Substitutions in a minibinder against tubulin-specific chaperone A

The target is tubulin-specific chaperone A from Trichonephila clavata, or possibly one domain of it.

Target sequence: MSKEILVVLNRKRGSVKTQLTRIKDFINNPDEKDKIKLELKMDTLKSLRIKLSDIRNEYYEVVTKESDLEPLELEILDLEDDCEDIQSSSMEKFAELSQLL

Starting binder sequence: NELVKKLNDIKDKILDIVLEEAESEDEARDIAAEYGDYFLDDVYDDIKSEVESEMPPEVAAQGILVVIKTLKNVYENAAVEAIKAQ

Computed backbone of the complex, before any changes:
């Protein structure tokens, strides 16, 4: 049954990646000007960052071989970098949309 | 009507995932919250149009937020009840 935990963790990581991509696409689209929708995306980003941290910790608990863990750590680091980039871009877009009012 | 059908379809999708993946009530709620955000994004424009048709413009923005937060809570509670029933 420990293999099922790893399968679930991999699925959760994939869901986080997919949702980060949707937020990134929204922020980078200059035609998206709905401040309410941006607020909802920013709330979702906060939840995803917490979830990613939980996934990282669970990987350390489940995966014992360093050779198996290293590629997972690299994927988590890439997603954490995406979160930081998206956070900065979302704050910039929020300021832009707030200036127009 | 069409929006209600979409919201019920979203509920069914969330419950399917919860019943397959959740091992506890807390996990069921977390899964529902995550997938609620994901699936409600697809119907945001429909929700916005419905609220704007029912409320004056000056309060519609808050109405959209309230509706979305209420739906997320409905999905989370439904997920918890589904696990309790197993």
């Amino acid at each position: 049954m420990s293999k099922e935990i790893l399968v679930v963790l991999n699925r959760k990581r994939g869901s986080v990646k997919t949702q980060l991509t949707r937020i990134k696409d929204f922020i980078n689209n200059p035609d998206e000007k709905d401040k309410i929708k941006l607020e909802l995306k920013m709330d979702t980003l906060k939840s995803l960052r917490i979830k990613l941290s939980d996934i990282r910790n669970e990987y350390y608990e489940v995966v014992t071989k360093e050779s198996d863990l290293e590629p997972l750590e690299l994927e988590i680091l890439d997603l954490e970098d995406d979160c930081e980039d998206i956070q900065s871009s979302s704050m910039e877009k929020f300021a832009e949309l707030s200036q127009l009012l | 009507n069409e929006l209600v059908k979409k919201l019920n379809d979203i509920k069914d999708k969330i419950l399917d995932i919860v019943l397959e993946e959740a091992e506890s009530e807390d996990e069921a709620r977390d899964i529902a919250a995550e997938y609620g955000d994901y699936f409600l994004d697809d119907v945001y424009d429909d929700i916005k149009s419905e609220v704007e048709s029912e409320m004056p413009p000056e309060v519609a923005a808050q109405g959209i937020l309230v509706v979305i937060k209420t739906l997320k809570n409905v999905y989370e509670n439904a997920a918890v009840e589904a696990i309790k029933a197993q």

All structures and binding effects described here are computed predictions, not measurements.

Step 1. The starting binder, our first parent sequence, receives Glu21 to Asp and Lys48 to Met. Glu21, in helix 1, rests against the target's Arg11 in a salt bridge, while Lys48, in helix 2, pairs with the target's Asp34. As a result of these substitutions, predicted affinity falls sharply, and the parent stays. No reliable complex emerges. Aspartate has less reach and methionine has no charge, so either pairing could suffer.

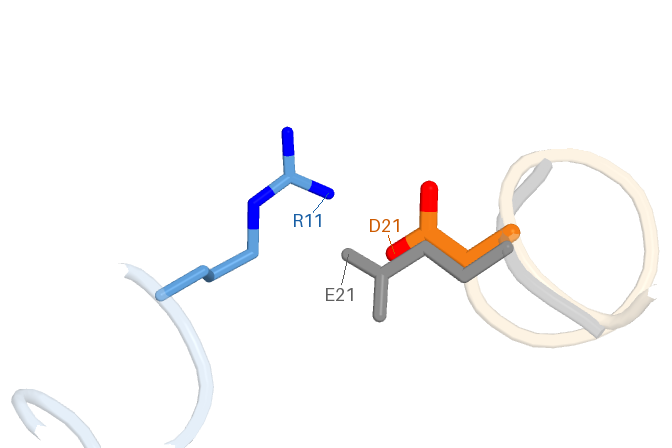
Glu21 to Asp near Arg11, with the variant laid onto the parent's pose, the old side chain gray, the new one orange and target residues blue. Only one of the repeated predictions is pictured each time, with dashes for its possible hydrogen bonds; some don't hold up in repeat predictions, and the text doesn't count them.

Step 2. Lys69, in helix 3, has no steady target contact and changes to Arg. The predicted effect on binding is a large improvement, making this the parent sequence. Arg69 forms a salt bridge with the target's Asp43, while several helix 2 contacts rearrange. Both side chains are positive, so arginine's longer reach and broad guanidinium group probably make the difference.

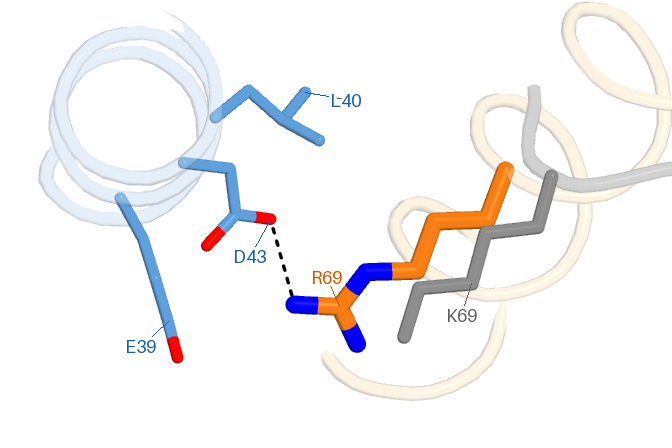
Lys69 to Arg, with the target's Glu39, Leu40 and Asp43.

Step 3. Asp41 to Glu lengthens a helix 2 residue paired with the target's Lys41, and Leu65 to Lys replaces a helix 3 residue nestled against the target's Ile36 and Leu40. The binder is now predicted to bind far less readily, so both are dropped. Its placement becomes uncertain. Burying a charge against hydrophobic residues is a plausible cost, although Glu41 may contribute.

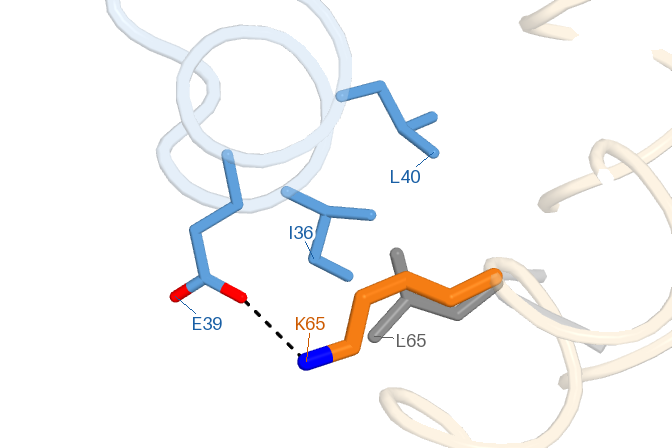
Leu65 to Lys, with the target's Ile36, Glu39 and Leu40.

Step 4. Arg69 to Glu reverses the charge paired with the target's Asp43. The variant is predicted to be much looser than the parent, which stays. No dependable binding mode appears, probably because glutamate forfeits the salt bridge and faces repulsion from the target's Asp43 and Glu39.

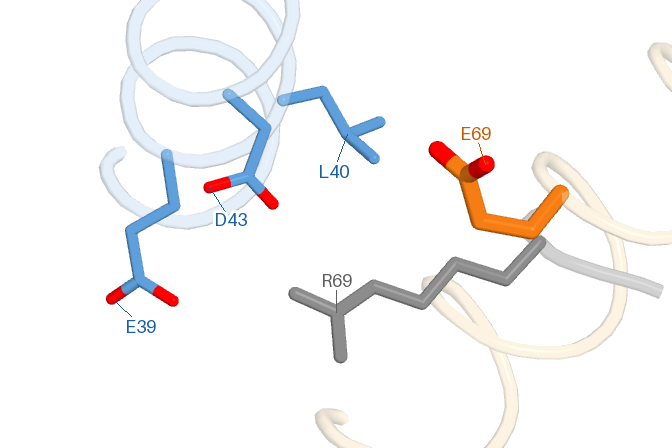
Arg69 to Glu, with the target's Glu39, Leu40 and Asp43.

Step 5. Glu34, in helix 2, hydrogen bonds to the target's Ser15 and touches its Gln19; it changes to His. Relative to the parent, this seems to leave modelled complex formation unaffected, and it is not adopted. Histidine keeps the Ser15 bond and leans on the target's Lys51, suggesting that a negative charge is dispensable here.

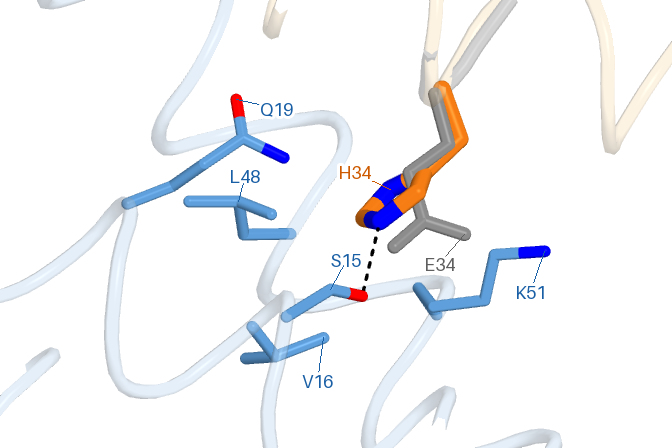
Glu34 to His near the target's Ser15, Gln19 and Lys51, with the parent laid onto the new pose.

Step 6. Arg69 to Asn puts a short, neutral residue in place of the partner of the target's Asp43. Predicted affinity decreases greatly, and arginine stays. Asn69 only grazes the target's Leu40, and new salt bridges from helix 2 do not compensate. Avoiding repulsion is apparently not enough: this position seems to need both positive charge and reach.

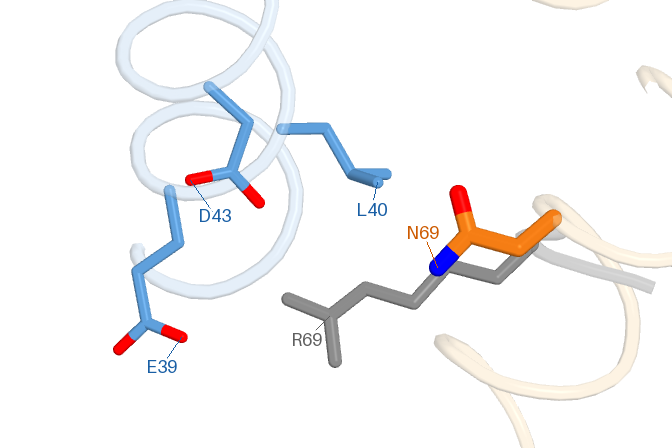
Arg69 to Asn, with the target's Glu39, Leu40 and Asp43.

Step 7. Helix 2 receives Asp37 to Pro and Tyr44 to Asp. Asp37 hydrogen bonds to the target's Thr44, while Tyr44 lies across the target's Asp34, Lys37 and Leu40, hydrogen bonding to Asp34. The computed effect on binding is a large reduction, and neither is kept. The complex cannot be modelled reliably. Proline may disrupt the helix, while aspartate trades a broad ring for a charge beside another acid.

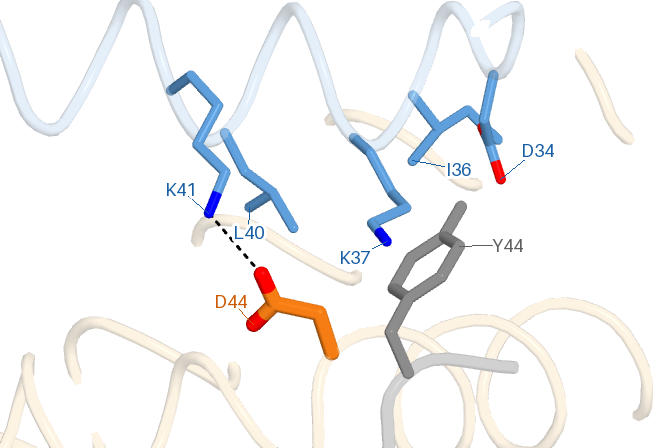
Tyr44 to Asp, with the target's Asp34, Lys37 and Leu40.

Step 8. Glu27 to Arg alters a helix 2 residue paired with the target's Arg11, and Ile68 to Leu reshapes a helix 3 contact with the target's Leu40. The binder is expected to bind much less readily, so the parent stands. No convincing arrangement is found. Repulsion from the target's Arg11 and Lys12 is a likely cause, though leucine may also fit poorly.

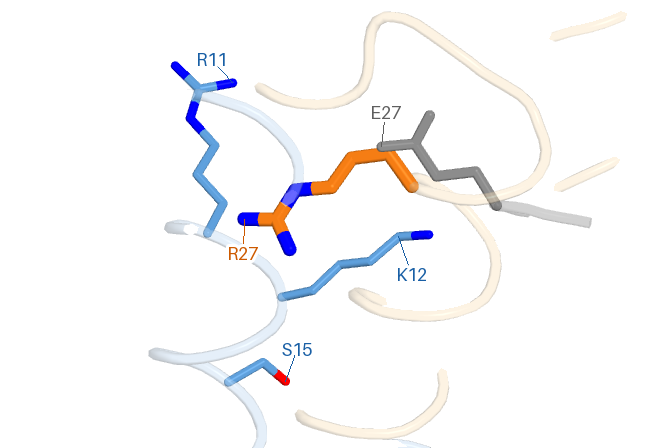
Glu27 to Arg, with the target's Arg11, Lys12 and Ser15.

Step 9. Asp37, hydrogen bonded to the target's Thr44, changes to Glu, and Ala61, touching the target's Ile36 from helix 3, also changes to Glu. The variant is predicted to be tighter and becomes the parent sequence. Glu37 keeps the hydrogen bond, rests against Thr44 and reaches the target's Lys41 in a salt bridge, while Glu61 still touches Ile36. Elsewhere, binder Asp30 pairs with target Lys51, and binder Arg69 with target Glu39. Extra reach at position 37 is a plausible explanation, but neither substitution is tested alone.

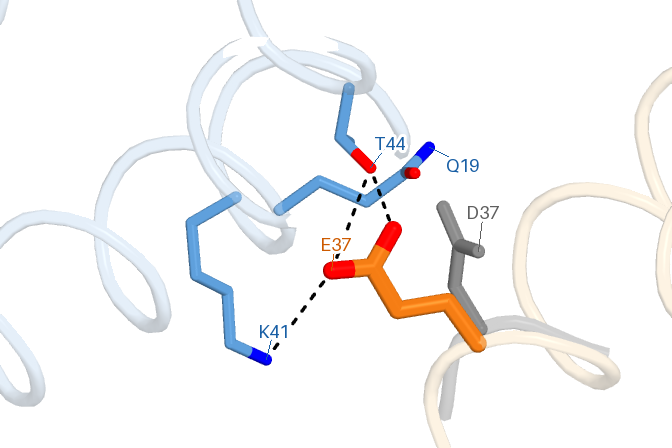
Asp37 to Glu, with the target's Gln19, Lys41 and Thr44.

Step 10. Glu21 to Asp is combined with Glu34 to Tyr. In this parent, Glu21 has no steady contact, while Glu34 engages the target's Ser15, Gln19 and Arg22. The pair seems to leave predicted complex formation unchanged and is not carried forward. Asp21 stays disengaged, and Tyr34 touches Gln19 and hydrogen bonds to Arg22. Position 34 appears to accept varied polar contacts.

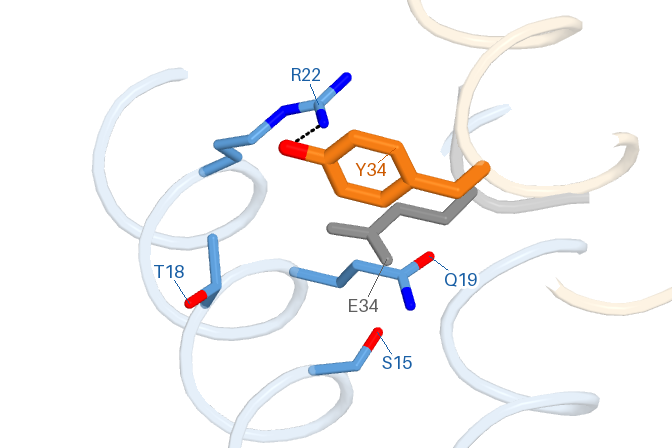
Glu34 to Tyr, with the target's Ser15, Gln19 and Arg22.

Step 11. Asp30 to Glu lengthens the helix 2 partner of the target's Lys51, and Tyr44 to Leu removes the ring contacting the target's Asp34, Ile36 and Lys37. Predicted affinity drops steeply, and both are discarded. The model finds no trustworthy placement. Leucine lacks tyrosine's hydroxyl and flat surface, which may matter, but Glu30 could share responsibility.

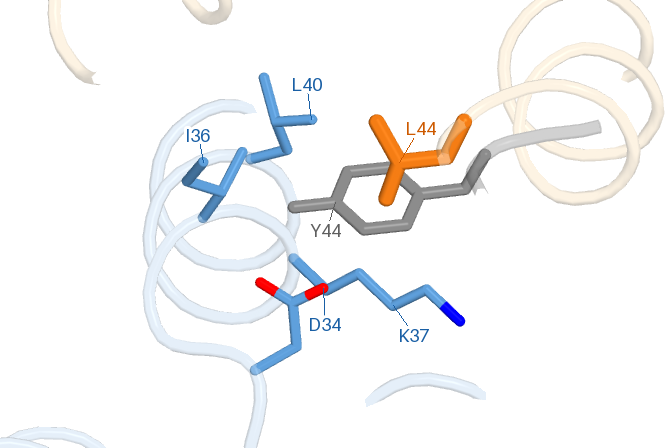
Tyr44 to Leu, with the target's Asp34, Ile36 and Lys37.

Step 12. Glu23, a loop residue brushing the target's Val8 and Arg11, changes to Arg, and Lys48, paired with the target's Asp34, changes to Met. Judged against the parent, the predicted effect is a large reduction in binding, so neither stays. The binding mode is unresolved. Arg23 may repel Arg11, and Met48, as in step 1, cannot form a salt bridge.

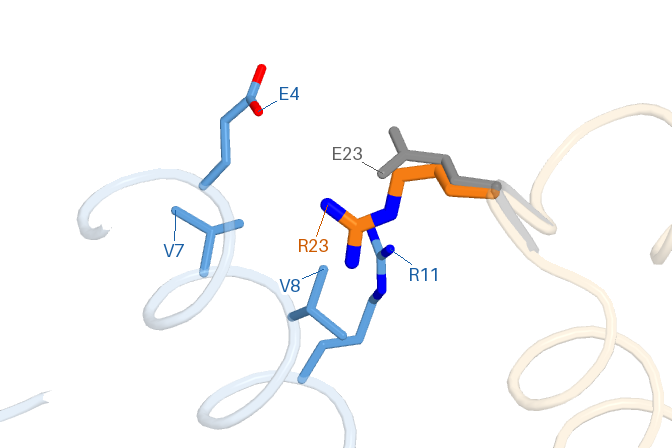
Glu23 to Arg near the target's Val8 and Arg11, with the variant laid onto the parent's pose.

Step 13. Glu27 to Pro accompanies Arg69 to Asn. Glu27 pairs with the target's Arg11, and Arg69 with its Glu39 and Asp43. The binder is predicted to bind far less readily, and the parent is retained. No credible complex forms in the model. Step 6 suggests that Asn69 could account for this alone, leaving proline's effect unknown.

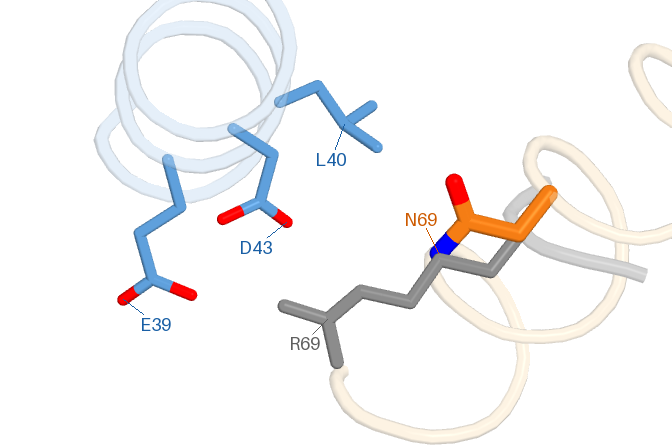
Arg69 to Asn, beside the target's Glu39, Leu40 and Asp43.

Step 14. Asp30 to Thr removes the charge paired with the target's Lys51, while Leu65 to Met alters the residue fitted against the target's Ile36, Glu39 and Leu40. The variant is predicted to be far looser and is set aside. Its position on the target is uncertain. The lost charge, a poorer fit by flexible methionine, or both may be responsible.

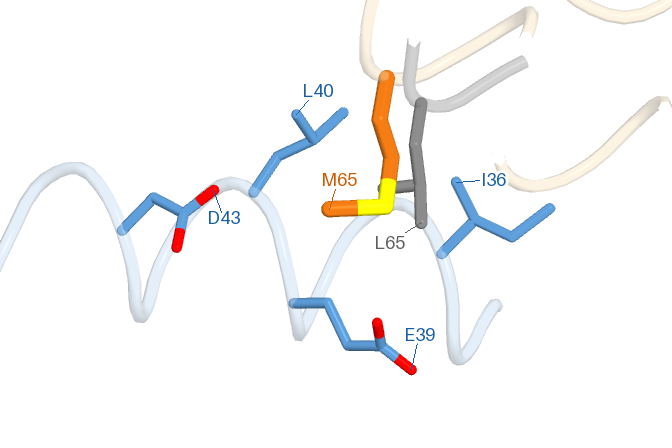
Leu65 to Met, with the target's Ile36, Glu39 and Leu40.

Step 15. Glu37, which engages the target's Lys41 and Thr44, changes to Arg, and Ile68, against the target's Leu40, changes to Val. Relative to the parent, these seem to disfavor modelled complex formation, and they are dropped. Arg37 still touches Thr44 and hydrogen bonds to the target's Gln19, but the Lys41 salt bridge disappears. Val68 still meets Leu40. Charge reversal probably hurts, and valine's smaller size may too.

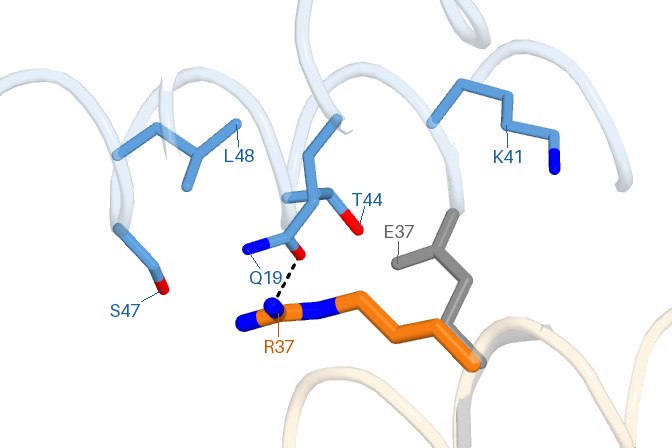
Glu37 to Arg, with the target's Gln19, Lys41 and Thr44.

Step 16. Helix 2 receives Glu27 to Met and Glu52 to Arg. Glu27 forms a salt bridge with the target's Arg11, whereas Glu52 has no steady contact. Predicted affinity increases, and this becomes the parent sequence. Met27 lies against Arg11, while Arg52 stays clear of the target. Nonpolar contact with arginine's long side chain may replace the salt bridge well, but an indirect benefit from Arg52 is also possible.

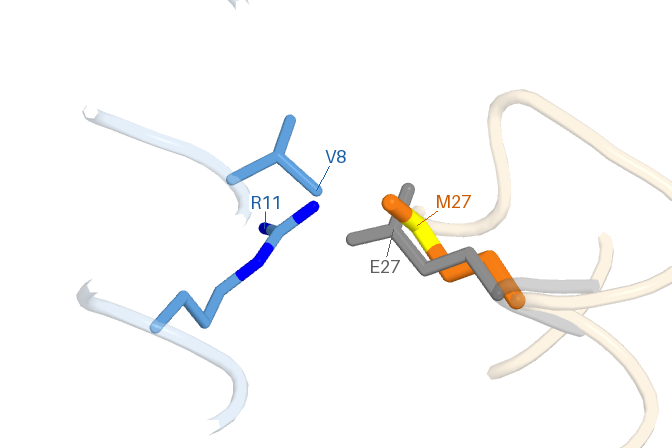
Glu27 to Met, with the target's Val8 and Arg11.

Step 17. Val59, a loop residue without steady target contact, changes to Lys. The computed effect on binding is neutral, and valine is retained. Lysine also stays away from the target, which probably explains the tolerance.

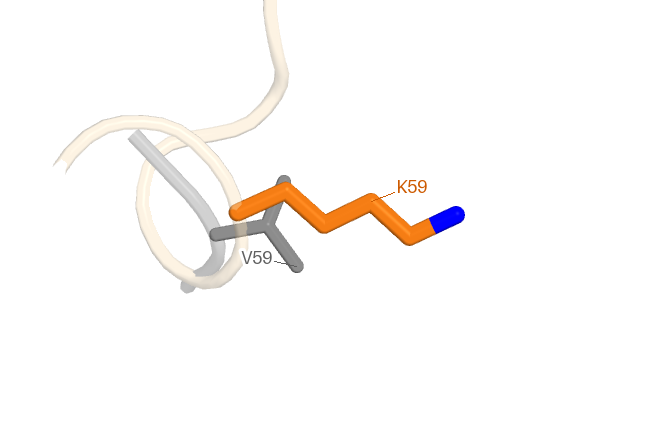
Val59 to Lys, with no target residue close enough to draw.

Step 18. Glu23 to Ser shortens the loop residue skimming the target's Val8 and Arg11, and Tyr38 to Ile replaces a helix 2 ring resting on the target's Gln19 and Arg22. The binder is predicted to bind about as before, so the parent stays. Ser23 just brushes Val8, and Ile38 keeps contact with Arg22. Neither the loop's charge nor the ring seems essential.

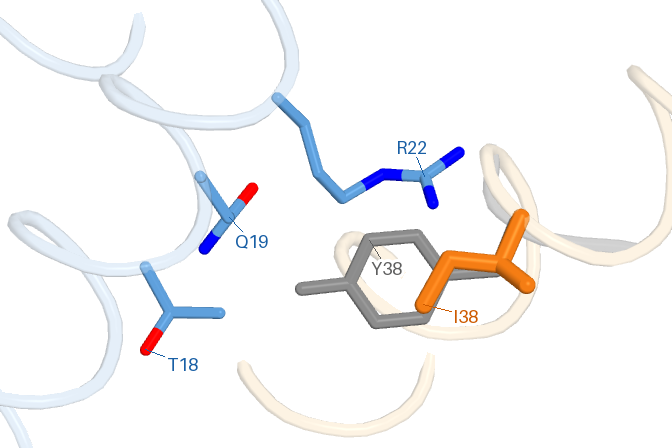
Tyr38 to Ile, with the target's Thr18, Gln19 and Arg22.

Step 19. Ile17, in helix 1, has no steady target contact and changes to Lys. The variant is predicted to be looser than the parent and is not kept. Lys17 makes no steady contact either, and binder Glu34 gains a salt bridge with target Arg22, so the contacts do not explain the decline. Lysine might disturb the binder's own packing.

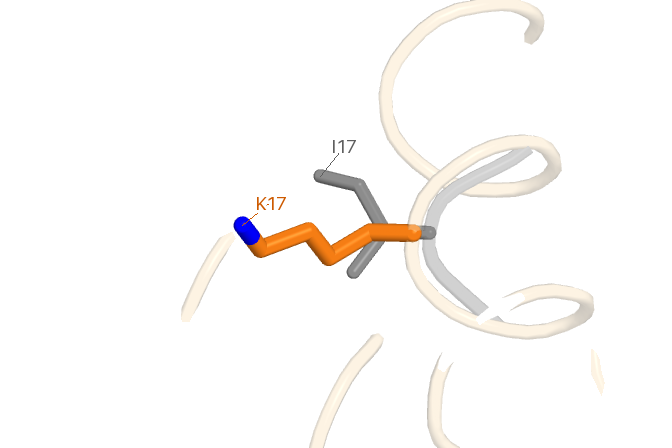
Ile17 to Lys, with no target residue near enough to show.

The best design comes from step 16 and carries Glu27 to Met, Asp37 to Glu, Glu52 to Arg, Ala61 to Glu and Lys69 to Arg. It is predicted to bind far better than the starting binder, with a confidently modelled interface.

Final binder sequence: NELVKKLNDIKDKILDIVLEEAESEDMARDIAAEYGEYFLDDVYDDIKSEVRSEMPPEVAEQGILVVIRTLKNVYENAAVEAIKAQ

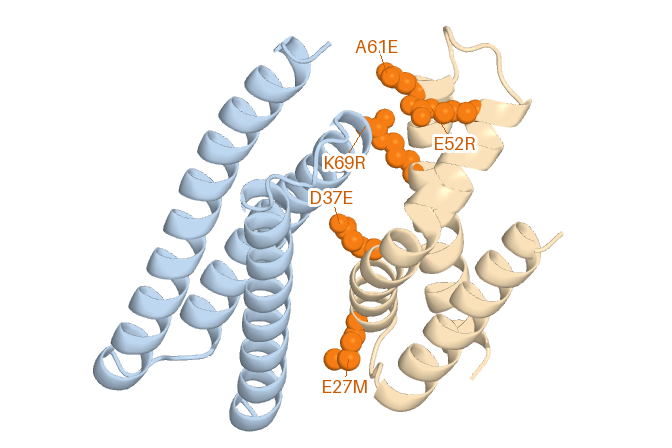
The whole final complex, with the target pale blue, the binder pale orange and side chains that differ from the start as orange spheres.

Against this target, the predictions most clearly favor arginine at binder position 69, facing the target's Glu39 and Asp43. Beside it, the binder's hydrophobic Ile64, Leu65 and Ile68 cover the target's Ile36 and Leu40. Along helix 2, the favored design places acids at positions 26, 30, 37 and 41, opposite the target's Lys12, Lys51, Lys41 and Arg22. It keeps Tyr44 and Lys48 against the target's Asp34 and sets Met27 against the target's Arg11. Binder positions 34, 38 and 59 appear more forgiving.

The predictions disfavor an acidic or short neutral residue at binder position 69 and lysine at 17. Less certainly, because the evidence comes from paired substitutions, they also argue against arginine near the target's basic residues, proline in helix 2, a charge at 65, and giving up Tyr44 or Lys48.